# Mutating a nanobody against a PH domain-containing protein from Intramacronucleata

Target sequence: MIMKEGWIFKRSRYLQQWKKRYAVLTKDHLLTFREKGTYINPTEAIKMDVCSTVKSSDDEINKEFSFKLDIAGTTFFFYAESYEEKEGWIGALGRSMIKPSIMIDEAFDNEYM

Starting nanobody (numbered sequentially, not by an antibody scheme): QVQLQESGGGLVQAGGSLRLSCAASGSTSGINAMGWYRQAPGKEREQVAGILDQVIAIYADSVKGRFTISRDNDTVYLQMNSLKPEDTAVYYCAASRGATFTLNMPWDYWGQGTQVTVSS

Computed backbone of the complex, before any changes:
């Protein structure tokens, strides 16, 4: 199930170059693609169950509408095309990082947040 | 310590198919991704395909539509269809404990390789 999708810019770690990517967030993964609408052969996949934080990074890296995602000692930087999209991504990513308590009885809904 | 053992290499005619297998043994819990690389004589090693969490697959452009990666627990497979002479290479299995997955990521463990030769 897709929680959020859309175009973003992702910074490469080695050369720190911004690359335009179509991002798709599911409960378990953040996927990036070169093209919209294919949903196959992503350029990168990130496991959401090991992400620790998501927050604004505009002042930290001097990039408007930017945000960062911390994963097992690695930080990924992104920026969106607008403030609204940035806030949408931070909210969606934050929701995907929150796991409800596990219930033995399956009568409870498994919704998160 | 993880050991990777490839099998299934060999000689095949162009247009044919071959299925590679790679079994991981040892301390295999926590392996999140497995993949296949190849190196032809005189060329740099290149990633062919990789799979994360048994469900997210990435392929090099040169093999899209012809090769399929799959994984069952600690064994990764590469089904190679419509083989061409340019697919001739030593194929290496790789495994990673990392949380991210991309074509150029570093890999923690490597196999010894298996030869694939595609004749005209």
């Amino acid at each position: 199930m897709i929680m959020k999708e859309g175009w973003i810019f992702k910074r490469s770690r080695y050369l720190q170059q911004w690359k335009k990517r179509y991002a798709v967030l599911t409960k378990d993964h953040l996927l990036t693609f070169r093209e919209k609408g294919t949903y196959i052969n992503p350029t990168e996949a990130i496991k959401m169950d090991v992400c620790s934080t998501v927050k604004s990074s505009d002042d930290e890296i001097n990039k408007e509408f930017s945000f960062k995602l911390d994963i097992a000692g690695t930080t990924f930087f992104f920026y969106a095309e607008s403030y609204e999209e940035k806030e949408g991504w931070i909210g969606a990513l934050g929701r995907s990082m929150i796991k409800p308590s596990i219930m033995i009885d399956e009568a409870f809904d498994n919704e998160y947040m | 310590q993880v050991q990777l053992q490839e099998s299934g290499g060999g000689l095949v005619q162009a247009g044919g198919s071959l299925r590679l297998s790679c079994a991981a043994s040892g301390s295999t819990s926590g392996i999140n991704a497995m993949g296949w690389y190849r190196q032809a004589p005189g060329k740099e090693r290149e990633q062919v395909a990789g799979i994360l969490d048994q469900v997210i697959a990435i392929y090099a452009d040169s093999v899209k539509g012809r090769f399929t990666i799959s994984r069952d627990n600690d064994t990764v497979y590469l089904q190679m269809n419509s083989l061409k002479p340019e697919d001739t290479a030593v194929y290496y299995c790789a495994a990673s404990r990392g949380a991210t997955f991309t074509l150029n990521m570093p890999w923690d463990y490597w196999g010894q390789g298996t030869q694939v030769t595609v004749s005209s």

All structures and binding outcomes here were predicted by computation, not measured.

## Round 1: D53Q/T100Y

The starting nanobody was the first parent. Its D53, in CDR2, formed a hydrogen bond to target H29 and a salt bridge with target K47, while its T100, in CDR3, lay against target I46 and F76. In simulations of the complex, the D53Q/T100Y variant was predicted to bind far less favorably than the parent.

No reliable pose emerged. Either the lost negative charge or the bulk of tyrosine could have been responsible.

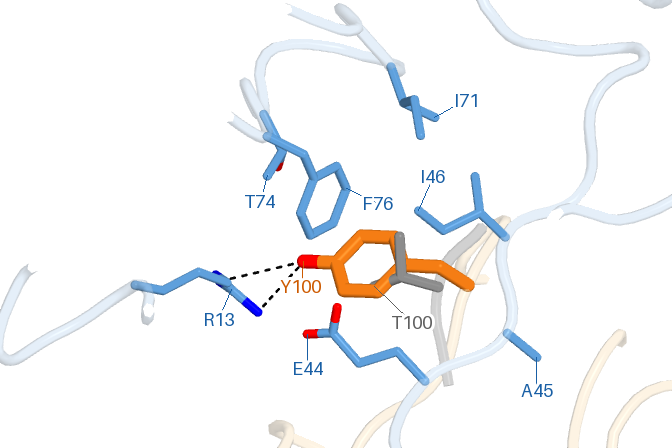
T100Y near target I46, I71 and F76, with the old side chain in gray, the new one in orange and target residues in blue. These views use one predicted model apiece and draw its polar contacts as dashes; the discussion ignores those that don't recur across predictions.

## Round 2: D53W/T102H

Tryptophan replaced D53, and histidine replaced T102, which had touched target E44 and hydrogen-bonded to the backbone of target T43. After these mutations, the binder showed a large loss in predicted affinity relative to the parent.

The variant could not be placed with confidence. Both mutations put rings where short polar groups had made hydrogen bonds, so either may have disrupted the fit.

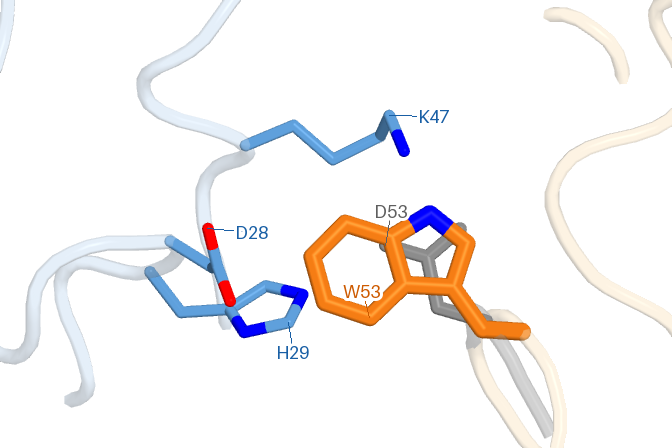
D53W, overlaid on the parent's pose, near target D28, H29 and K47.

## Round 3: L52K/F101Y

Binder L52 rested against target A45 and K47, and binder F101 both touched that alanine and shared a backbone hydrogen bond with it. When L52K/F101Y was modeled, the complex was strongly destabilized.

Its geometry was uncertain. The new lysine may have been repelled by target K47, although its effect could not be separated from the tyrosine's.

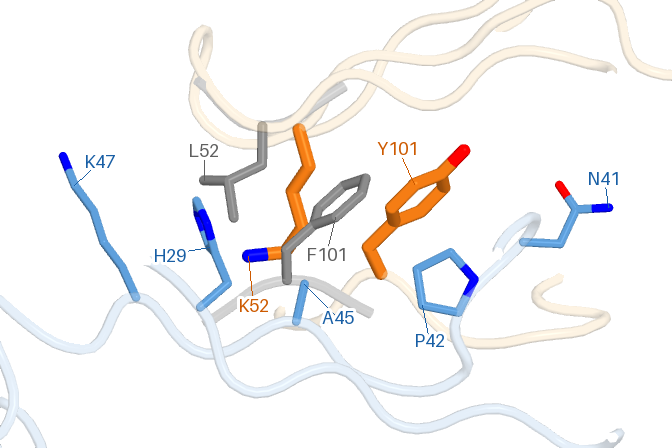
L52K/F101Y with target P42, A45 and K47.

## Round 4: D53V

Valine alone replaced the aspartate that engaged target H29 and K47. With this mutation, the nanobody was predicted to bind far worse than the parent.

There was no dependable pose to inspect, but the loss could be assigned to position 53. A valine side chain forms neither a hydrogen bond nor a salt bridge, which suggests that these interactions anchored CDR2.

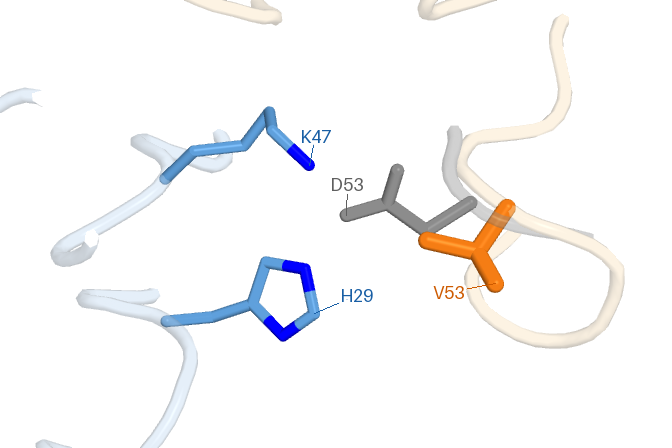
D53V, overlaid on the parent's pose, beside target H29 and K47.

## Round 5: D53Y/T100S/F101M/T102S

Here D53 changed along with three CDR3 residues that ran past target T43 to I46 and reached target F76. For this combination, the prediction was much looser binding than the parent's.

No trustworthy arrangement was found. Given round 4, losing the aspartate may have been enough, so little could be learned about the CDR3 mutations.

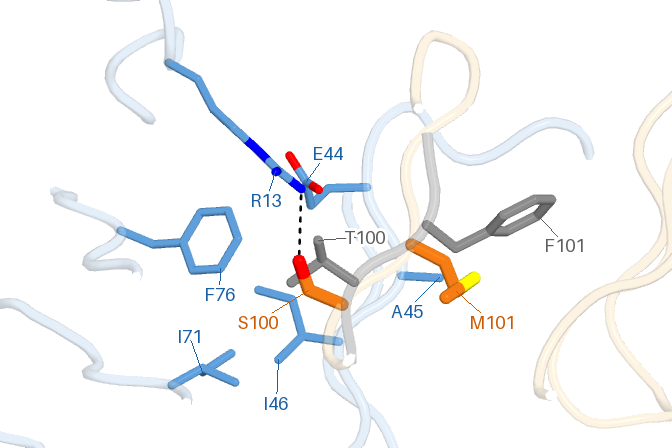
T100S/F101M near target E44, A45, I46 and F76.

## Round 6: T100N

Asparagine replaced the threonine lying against target I46 and F76. This made little difference to predicted binding, and the parent was retained.

N100 kept that packing and added a hydrogen bond to target E44. A new hydrogen bond need not bring a net gain, and this one perhaps only repaid the cost of taking its partners out of water.

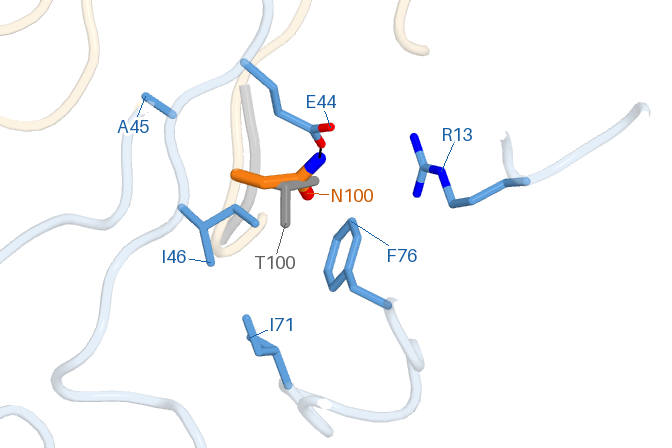
T100N with target E44, I46 and F76.

## Round 7: A99G

Binder A99 formed a backbone-to-backbone hydrogen bond with target K47, and glycine removed only its methyl group. In simulations, the A99G variant was predicted to bind more favorably than the parent, and it became the new parent.

G99 made the same bond, so the contacts did not explain the gain. Glycine allows a wider range of backbone angles and may have let CDR3 meet the target strand with less strain.

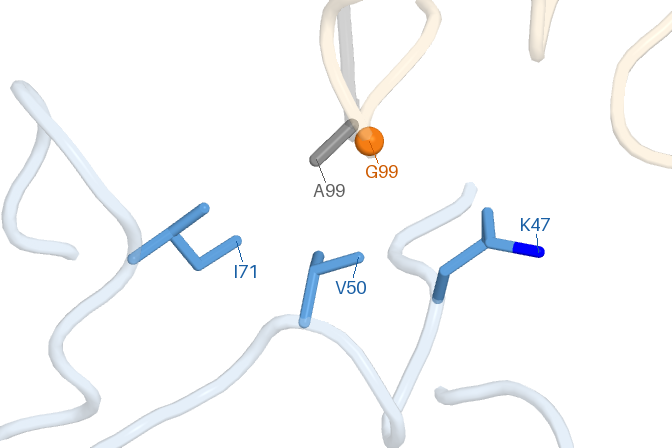
A99G near target K47, V50 and I71.

## Round 8: G99V/T102S

Valine replaced the glycine paired with target K47, and serine replaced the threonine beside target T43 and E44. After G99V/T102S, computed affinity fell below that of the parent.

V99 kept the backbone bond and reached target V50, I71 and A72, while S102 still touched target E44 but lost the bond to T43. Elsewhere, binder N32 gained a hydrogen bond to target K47, and target A45 gained packing from binder F101 but lost it from I56. Valine's branched side chain may have constrained the loop despite its added contacts, though neither mutation was tested alone.

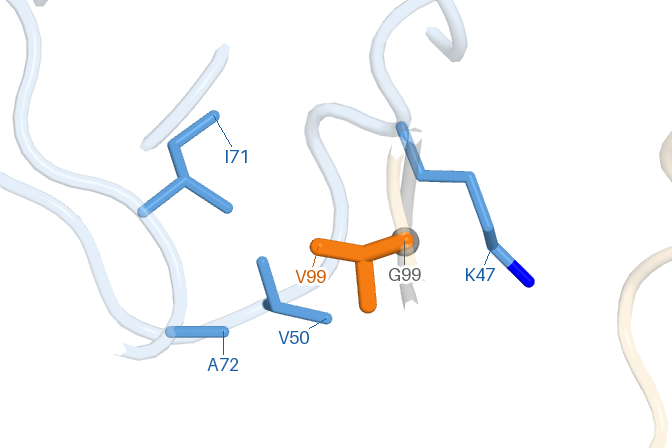
G99V with target K47, V50, I71 and A72.

## Round 9: L52E

Glutamate took the place of the leucine resting on target A45 and K47. When L52E was modeled, the complex was greatly destabilized relative to the parent.

No convincing pose was obtained, even though an acid might seem a natural partner for target K47. With lysine also faring badly in round 3, position 52 appeared to need nonpolar packing rather than a charge of either sign.

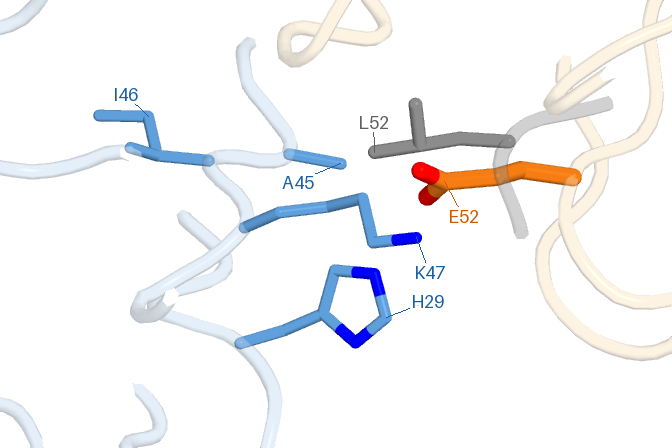
L52E near target A45 and K47.

## Round 10: S29F/Q54N/F101L/T102S

Binder S29 and Q54 had no lasting contact with the target. F101 paired with the backbone of target A45, and T102 engaged target T43 and E44. With all four mutated, the nanobody was expected to bind better, and this variant became the parent.

F29 and N54 still made no consistent contact, L101 preserved the backbone bond, and S102 touched target E44 without bonding to T43. Binder I56 gained contact with target P42. No single mutation could be credited, but neither the ring at 101 nor the threonine's hydrogen bond appeared essential.

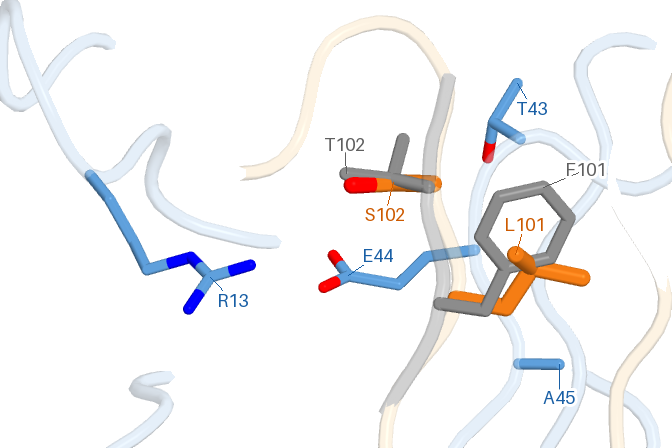
F101L/T102S beside target T43, E44 and A45.

## Round 11: I58T/Y59A/G99S/T100H

In the parent, I58 lay on target P42, the backbones of Y59 and G99 bonded to target N41 and K47 respectively, and T100 touched target I46 and F76. For this set of mutations, modeled binding was much looser.

T58 traded its packing for hydrogen bonds to target N41 and the P42 backbone. A59, S99 and H100 kept the earlier interactions, and S99 also pressed against target K47 and V50. Losing the nonpolar contact with proline, or the flexibility of glycine, could plausibly account for the decline.

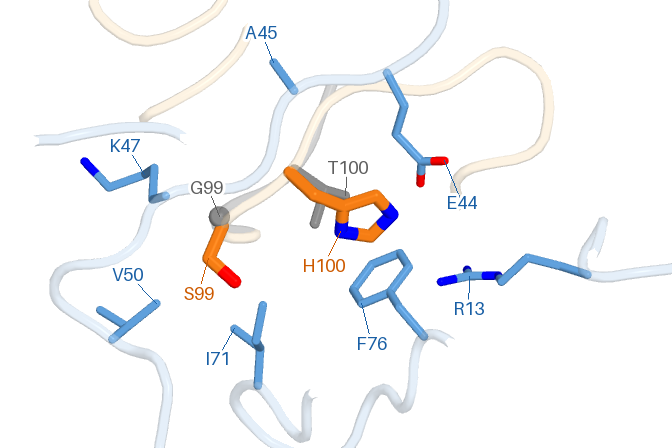
G99S/T100H near target K47, V50, I71 and F76.

## Round 12: I56L/S102N

Binder I56 spanned target H29, L31, P42 and A45, while binder S102 touched target E44. Changing them to leucine and asparagine severely hurt predicted binding.

L56 still met target H29 and L31 but no longer P42 or A45, and N102 added a hydrogen bond to target E44. Leucine branches farther from the backbone than isoleucine and may have fitted this patch less well, although asparagine could also have contributed.

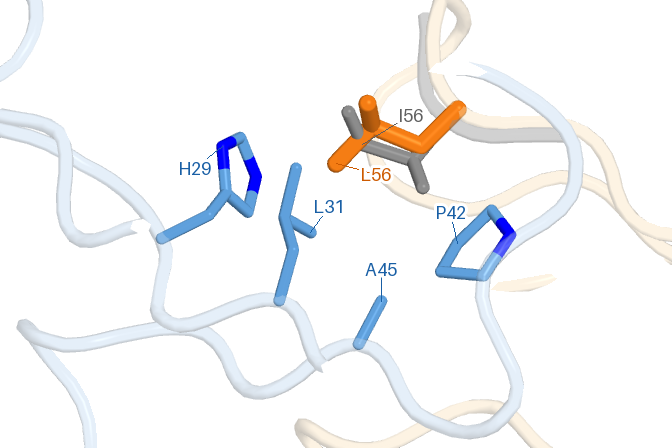
I56L among target H29, L31, P42 and A45.

## Round 13: L52I/L103M

Binder L52 contacted target A45 and K47, whereas L103 only grazed target T43. In simulations, the L52I/L103M variant was predicted to bind more favorably than the parent, and it was carried forward.

I52 kept only the contact with target K47, M103 remained peripheral, and binder K64 lost contact with target N41. These changes offered no clear explanation for the gain, though position 52 had stayed nonpolar.

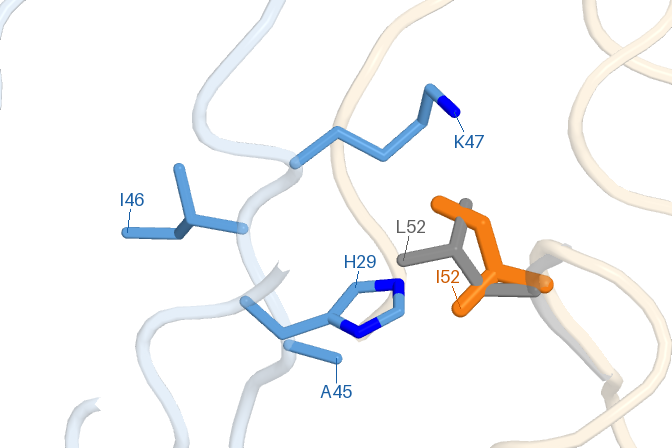
L52I near target A45, I46 and K47.

## Round 14: I58W

Tryptophan replaced the isoleucine that sat against target P42. After I58W, predicted affinity dropped far below the parent's.

The binding mode could not be established. The indole ring was probably too large for this site, suggesting that size mattered here as well as hydrophobicity.

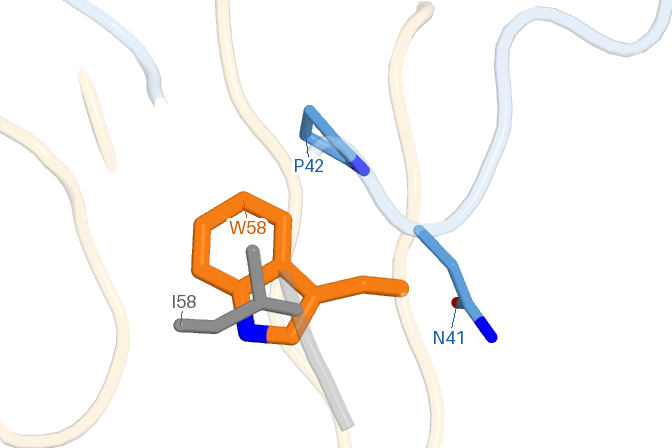
I58W beside target N41 and P42.

## Round 15: G99I/L101P

Binder G99 and L101 made backbone hydrogen bonds with target K47 and A45, respectively. When G99I/L101P was modeled, the complex was much less stable than the parent's.

No pose was credible enough to interpret. Proline lacks an amide hydrogen and restricts the backbone, while isoleucine is far bulkier than glycine, so either could have upset pairing with the target strand.

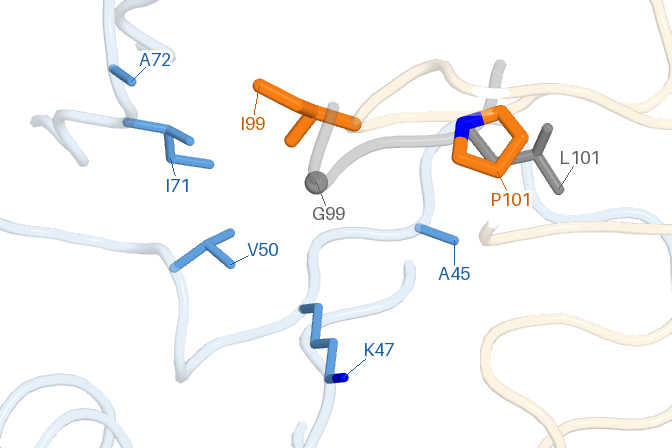
G99I/L101P near target A45, K47, V50 and I71.

## Round 16: D53E/G99A

The acid facing target H29 and K47 was lengthened by a methylene group, and the glycine paired with target K47 reverted to alanine. With both mutations, the nanobody was predicted to bind far worse, and the parent was kept.

E53 retained the hydrogen bond and salt bridge but lost its packing against target H29. A99 kept the backbone bond, binder N32 gained a hydrogen bond to target K47, and binder K64 no longer lay near the like-charged target R34. Undoing A99G probably cost something, and the size of the loss hinted that the longer acid also fitted poorly.

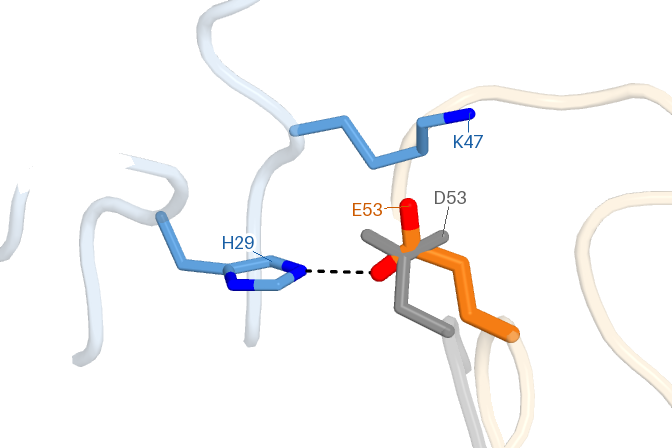
D53E with target H29 and K47.

## The final design

The best design was the round 13 variant, which carried S29F/L52I/Q54N/A99G/F101L/T102S/L103M. It was predicted to bind far better than the starting nanobody, with a confidently modeled interface.

Final sequence: QVQLQESGGGLVQAGGSLRLSCAASGSTFGINAMGWYRQAPGKEREQVAGIIDNVIAIYADSVKGRFTISRDNDTVYLQMNSLKPEDTAVYYCAASRGGTLSMNMPWDYWGQGTQVTVSS

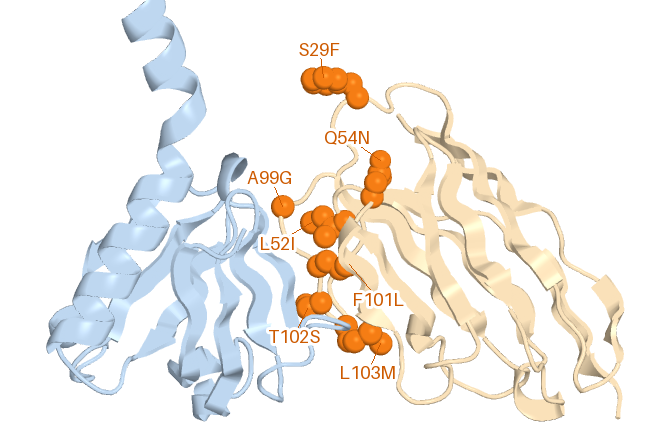
The final complex, with the target in pale blue, the binder in pale orange and side chains that differ from the start as orange spheres.

## What this target wants from a binder

In CDR2, the predictions favored aspartate at 53, facing target H29 and K47. Every variant that replaced it fared far worse, although only valine was tested alone. Around it they favored medium-sized aliphatic side chains: isoleucine or leucine at 52 against target K47, isoleucine at 56 across target H29, L31, P42 and A45, and isoleucine at 58 on target P42.

In CDR3, they favored backbone pairing with target K47 and A45, through glycine at 99 and leucine or phenylalanine at 101. Small polar residues suited the neighboring positions: threonine or asparagine at 100, against target I46 and F76, and serine or threonine at 102, against target E44.

The predictions argued against charge at 52, loss of the aspartate at 53 and a large ring at 58. Less directly, the combined mutations cautioned against leucine at 56, threonine at 58, any side chain at 99 and proline at 101. Preserving the fit of both loops appeared to matter more than adding hydrogen bonds or packing contacts.